Interviewer: The target is a ribbon-helix-helix domain-containing protein from Bacillota: MKKVVKVKAPKEVAEAYKMIKKKIDYPVLLQDKWAFEDFLQLKEKIDIMLTIESFSAPGYIKRDDSITVYVEEALLDQLKERAEELGVKRNTIMIQAIKNYCTYHGKEIGIKFDWSF

The starting design is a 73-residue minibinder: SYQELLEELKNVDPNDFDKTFELFKEITKELVKKIKKGDKEARKAKKELRGPFMDFLFAEMRELRKEREKKSQ

Backbone model:
Amino acid sequence: MKKVVKVKAPKEVAEAYKMIKKKIDYPVLLQDKWAFEDFLQLKEKIDIMLTIESFSAPGYIKRDDSITVYVEEALLDQLKERAEELGVKRNTIMIQAIKNYCTYHGKEIGIKFDWSF
Amino acid sequence: SYQELLEELKNVDPNDFDKTFELFKEITKELVKKIKKGDKEARKAKKELRGPFMDFLFAEMRELRKEREKKSQ
């Protein structure tokens, strides 16, 4: 069963995701699923990624926007389990997954996101 | 030193994924140690590592995309 979930996120990430979803030729209803699945497939590389990202933003990053996602409950459970293994909140890895999705697909279509964090 | 590891990373065979990932792990470990001690150059080096690490990860994402396109007909 698909669930509607609001993810508190930095405005910068929320705006990038809206842009990318409009510009790439994927079914709109599958992009949330694929963003999270791509992330989970990184397995042990996720820990190194989060370490690298945490030292890029020396201050607090305000989550001043939200992202609405439509995903199966089972996928949300997988994200929760993985976040617990990593010692972080589920929303932290969901934001990172979306940021990665934007970066990857932006690069493929000639858009370079200069993330402030 | 992480500086020596960064030079080694520049010279690694980009197709040797295991060695490349091991270098990222060791560099990250050393950078964490130095950043905790207030090393501003280590903080800068970590920021500069984001792009190369993201490029390294794209092979995994590209593979997943290919499988989707094959199955989606």

Where do they meet?

Designer: The binder's second and third helices cover a mostly helical site. The target offers hydrophobic L42, I48, M49, I52, F55 and Y104, alongside charged D38, E44, K45, E53, K107 and E108. All structures and binding outcomes here are computational estimates, not measurements. Each variant changes the incumbent, the best design so far.

Interviewer: What happens with F24I, F58Q and R68V in the binder?

Designer: They are predicted to weaken binding, so the starting design stays. Binder F58 originally lies against target T103, Y104 and K107, R68 pairs with target D38, and F24 grazes target I48. The variant cannot be placed reliably, so its contacts are unknown.

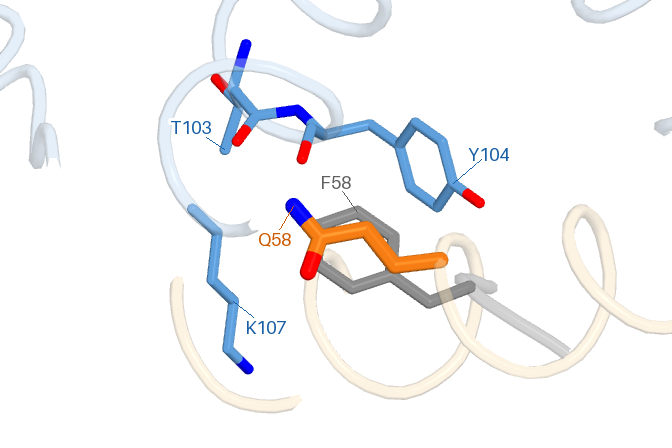
F58Q near target T103, Y104 and K107, with the old side chain gray, the new one orange and target residues blue. In every panel, a dashed line is a polar contact in that particular model; the text follows the consensus of the predictions, so the two can differ.

Interviewer: And M54N, D55E and L64M?

Designer: The predicted effect is positive, and all three carry forward. In helix 3, flexible M64 reaches target D38 and L42 as well as Q41, which may explain the gain. Binder E55 keeps the salt bridge to target K107, while N54 touches target N100 more lightly than methionine does.

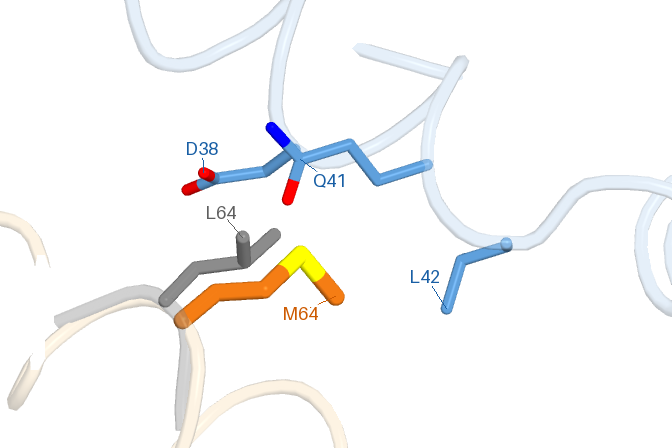
L64M beside target D38, Q41 and L42.

Interviewer: What about T28V and K46I?

Designer: They are predicted to strengthen binding and join the incumbent. In helix 2, V28 adds target T51 to its I52 contact. Binder I46 trades lysine's hydrogen bond to the target T51 backbone for contact with I52 and F55. Nonpolar side chains probably suit this greasy patch.

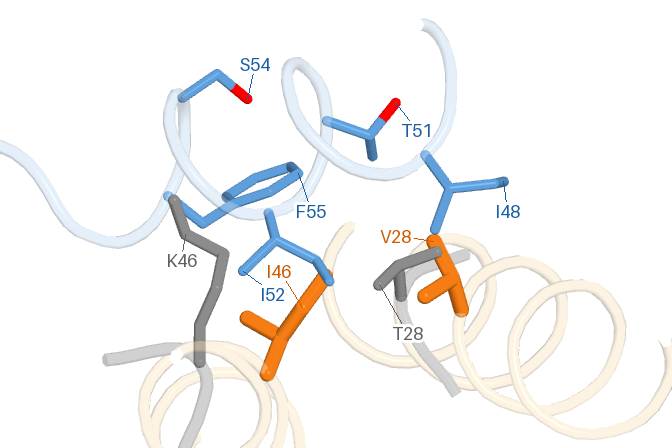
K46I and T28V near target I48, T51, I52 and F55.

Interviewer: How do R50Q, E55D and M64L fare?

Designer: The predicted effect is negative, and the incumbent stands. Binder Q50 still touches target I52 but loses arginine's salt bridge to E53 and hydrogen bond to the F117 backbone, a plausible cost. The two reversions keep their partners.

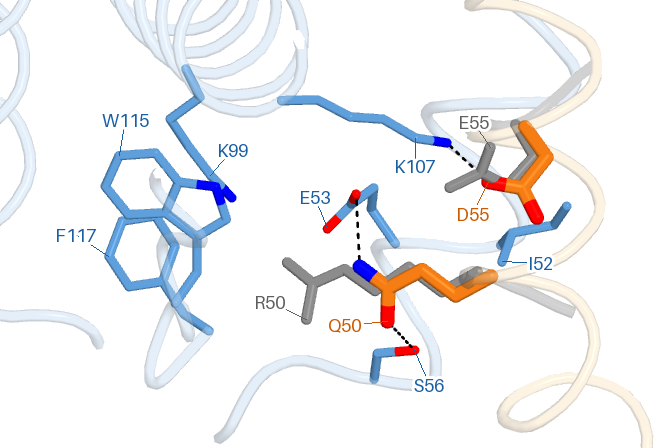
R50Q and E55D with target I52, E53, K107 and F117.

Interviewer: Take L49W, L57R and R68F.

Designer: Predicted binding weakens sharply. Binder F68 gives up target W34 and the D38 salt bridge. R57 hydrogen-bonds to target N100 but brings a charge against hydrophobic L42 and M49, which is probably unfavorable. Binder W49, like leucine, only skims target I52.

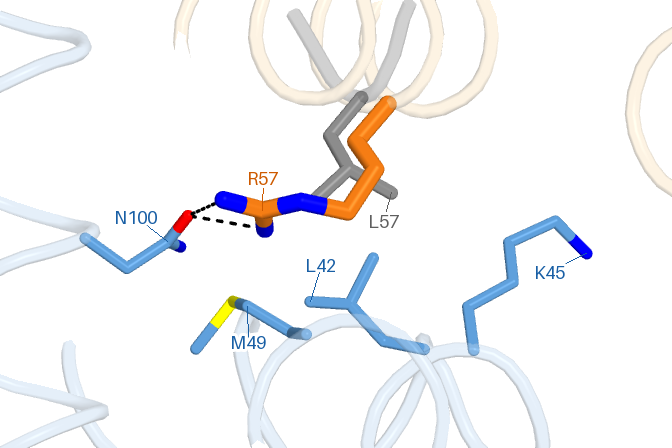
L57R among target L42, K45, M49 and N100.

Interviewer: What do I46L, G51E and R62K do?

Designer: Predicted binding is essentially unchanged, so none is kept. Binder L46 covers target I52 and F55 as isoleucine does. E51 just reaches target K112, and K62 stays at the margin of target Y104.

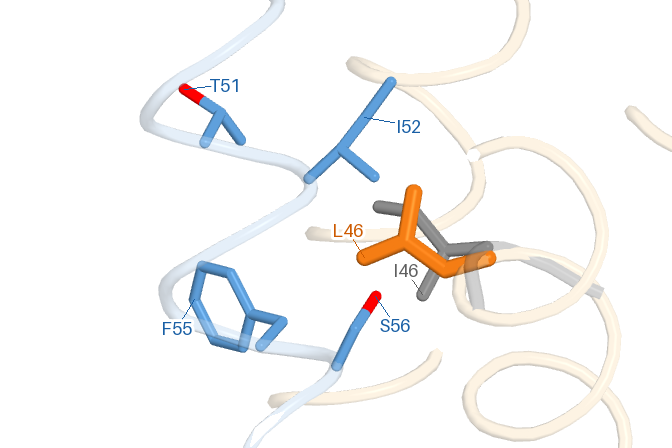
I46L beside target I52 and F55.

Interviewer: And V28L, F56L and E69D?

Designer: The predicted effect is strongly negative. Binder L56 loses the ring's contact with target K45, while D69 remains peripheral. The larger L28 exchanges target T51 for I48, and binder F21 slips off target E44 and I48, suggesting that helix 2 sits less well.

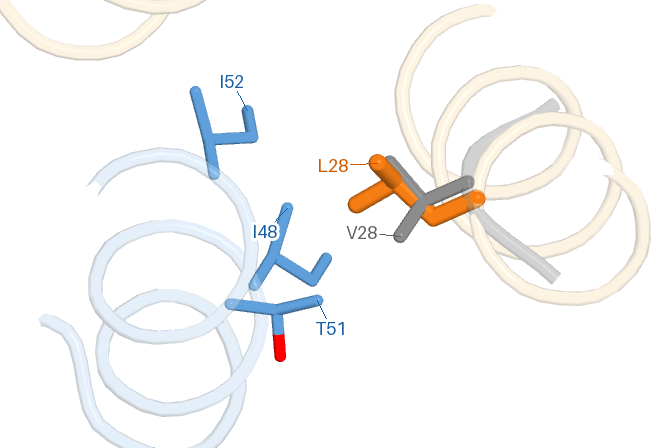
V28L near target I48, T51 and I52.

Interviewer: What comes of V32I and L57Y?

Designer: They are predicted to weaken binding. Binder I32 keeps target F55. Y57 leaves target K45, reaches target I46 and M49, and hydrogen-bonds to N100, but binder V28, I46 and F58 each lose contact elsewhere. The bulky ring may gain locally at its neighbors' expense.

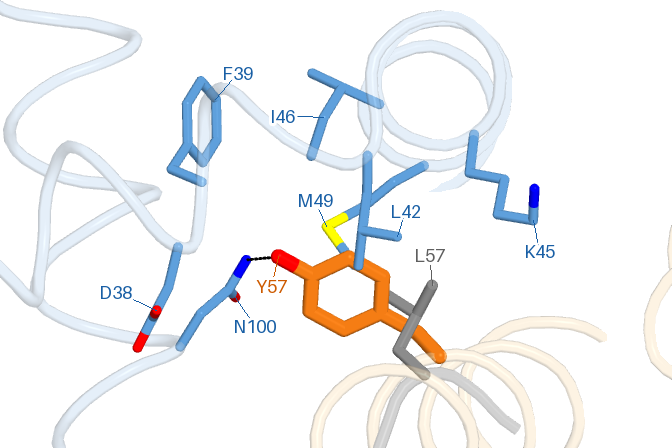
L57Y among target L42, K45, I46, M49 and N100.

Interviewer: How about F53M with R62Q?

Designer: The predicted effect is negative. Binder F53 spans target K45, I48, M49 and I52, whereas methionine here holds only I48 and I52. Binder Q62 settles closer to target Y104, apparently without compensating.

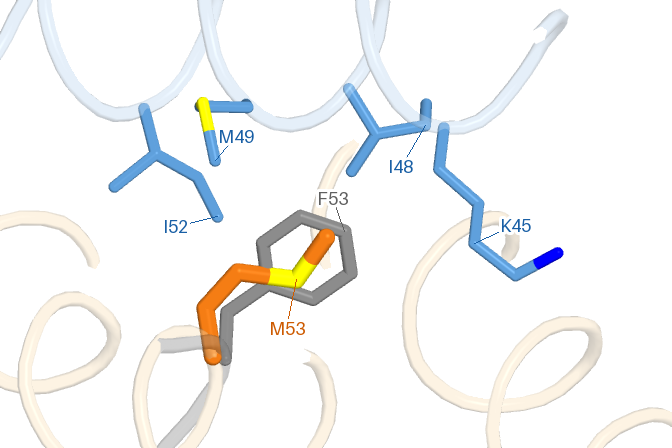
F53M against target K45, I48, M49 and I52.

Interviewer: And F21Y with R50Q?

Designer: Binding is predicted to weaken. Binder Y21 loses target I48, and K25 loses its salt bridge to target E44. Binder Q50 hydrogen-bonds to target E53, but arginine's charge pairing and backbone bond to F117 are gone. Either change could be responsible.

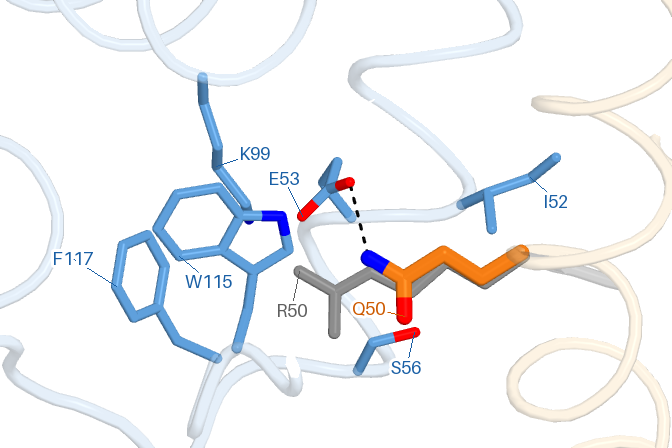
R50Q near target I52, E53 and F117.

Interviewer: What about I46H, R68V and E69K?

Designer: The predicted effect is large and negative. Binder H46 still meets target I52 and F55, though a polar ring probably suits them less. V68 loses target W34 and D38, and K69 leaves Y26. Binder R65 picks up the D38 salt bridge, seemingly an inadequate replacement.

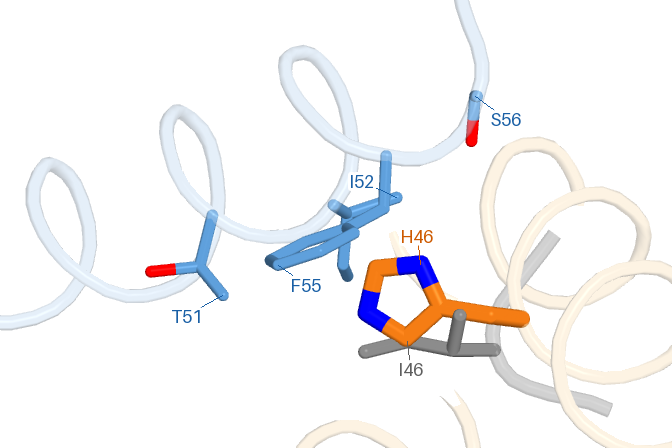
I46H beside target I52 and F55.

Interviewer: Consider R50L and E69Y.

Designer: They are predicted to weaken binding. Binder L50 retains target I52, but its hydrocarbon side chain cannot bond to E53 or the F117 backbone, a likely penalty. Binder Y69 loses a faint contact with target Y26.

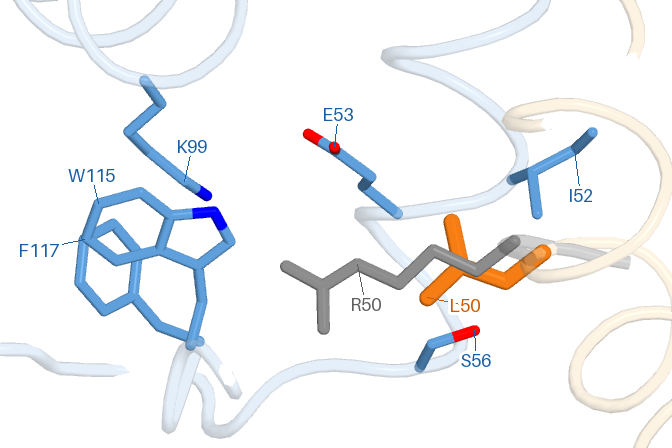
R50L near target I52, E53 and F117.

Interviewer: What happens with K25R, E55K and E60M?

Designer: The predicted effect is neutral, and the incumbent stays. The binder's salt bridges to target E44, K107 and K45 disappear, although R25 still touches I48 and M60 rests against K45. Those charge pairs may matter little, or a new one between binder R65 and target D38 may compensate.

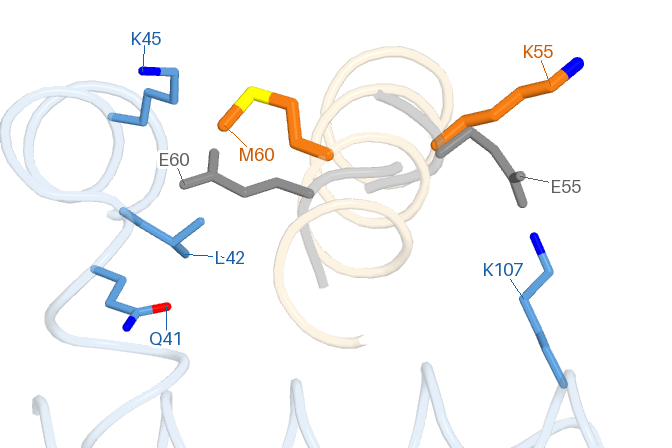
E60M and E55K with target L42, K45 and K107.

Interviewer: And F53Y, F56I and F58I?

Designer: Predicted binding weakens. Binder Y53 keeps phenylalanine's partners and adds a hydrogen bond to the target K45 backbone. However, I56 loses target K45 and I58 loses T103, so the smaller side chains may be the problem.

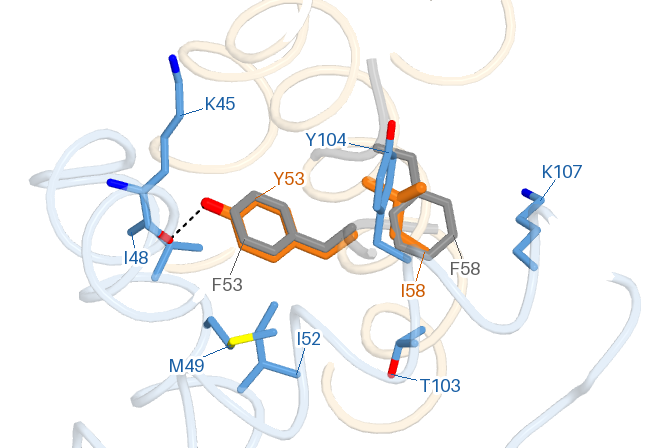
F53Y and F58I with target K45, I48, M49, I52, T103, Y104 and K107.

Interviewer: How do F21D, L57Q and M61A turn out?

Designer: Predicted binding holds about level, and they are not adopted. Binder D21 leaves target E44 and I48 but forms a salt bridge with K45. Q57 keeps target L42 and K45 and hydrogen-bonds to N100. These polar gains may offset lost packing, including A61's retreat from target N100 and Y104.

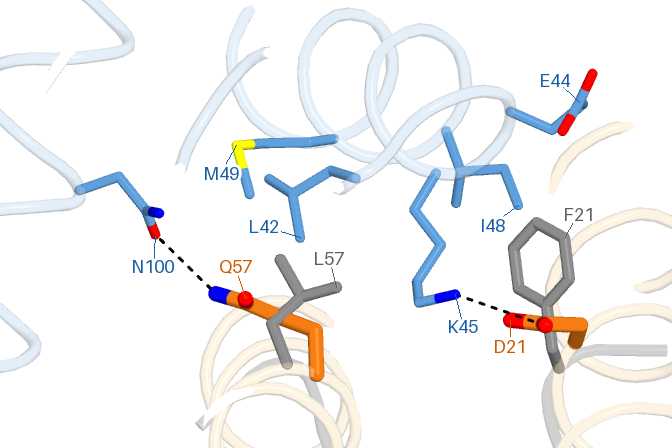
L57Q and F21D near target L42, E44, K45, I48 and N100.

Interviewer: What about F53M with E69L?

Designer: The predicted effect is negative. This time binder M53 retains all of phenylalanine's partners, and L69 loses only slight contact with target Y26, so the contacts explain little. A flat, rigid ring may simply fit position 53 better.

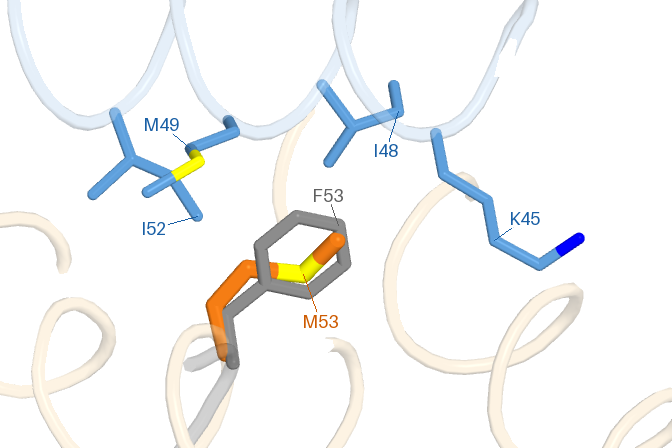
F53M beside target K45, I48, M49 and I52.

Interviewer: And V28S with F56L?

Designer: The pair is predicted to weaken binding. Small, polar S28 loses target I52 and only brushes I48 and T51. Binder L56 again misses target K45. Both changes remove hydrophobic surface, the likely cause.

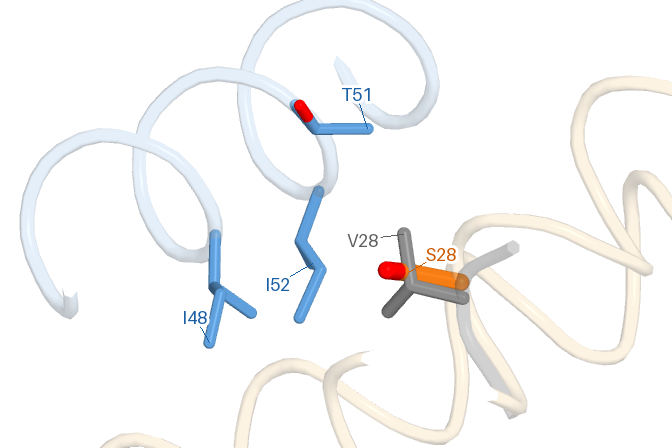
V28S near target I48, T51 and I52.

Interviewer: What do R50Q, F56Y and E60L give?

Designer: They are predicted to strengthen binding and form the new incumbent. Binder Q50 leaves target I52 and E53, hydrogen-bonds to S56, and nestles against S116 and F117. Binder Y56 keeps a ring on target K45, and L60 replaces a salt bridge with nonpolar contact to that lysine, whose long carbon chain can suit both. R50Q also appears in losing variants, so its value may depend on its companions.

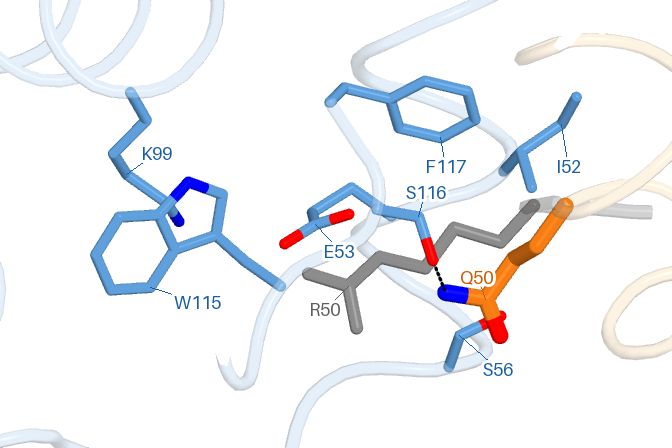
R50Q with target I52, E53, S56, S116 and F117.

Interviewer: Which design is best overall?

Designer: That one, predicted to bind far more strongly than the start. It carries T28V, K46I, R50Q, M54N, D55E, F56Y, E60L and L64M: SYQELLEELKNVDPNDFDKTFELFKEIVKELVKKIKKGDKEARKAIKELQGPFNEYLFALMREMRKEREKKSQ

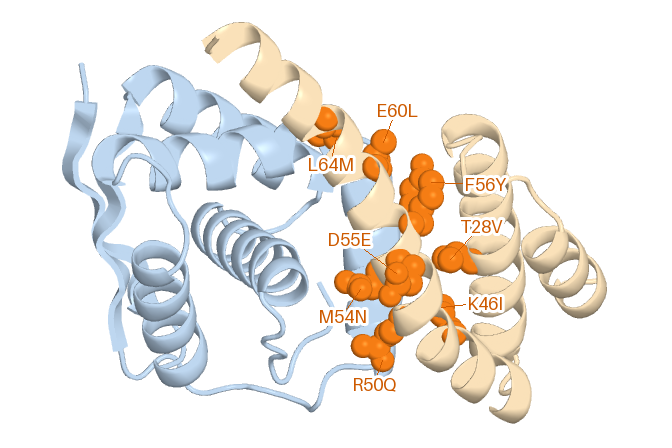
The final complex, with the target pale blue, the binder pale orange and side chains differing from the start as orange spheres.

Interviewer: What does this target want from a binder?

Designer: Every variant combines changes, so individual preferences are inferences. The predictions favor a hydrophobic center, with binder valine at 28, isoleucine or leucine at 46, and phenylalanine at 53, together covering target I48, M49, I52 and F55. They favor an aromatic ring at binder 56 beside target K45, with leucine at 60 alongside, phenylalanine at 58 against target Y104, and methionine at 64 by target Q41 and L42.

Among polar contacts, they favor binder R68 at target W34 and D38, and a hydrogen-bonding side chain at 50, with glutamine succeeding only alongside Y56 and L60. The salt bridges from binder 25, 55 and 60 look negotiable.

The predictions discourage replacing R68 with a hydrophobic residue, removing the rings at 53, 56 or 58, putting serine or leucine at 28, and placing arginine or tyrosine at 57.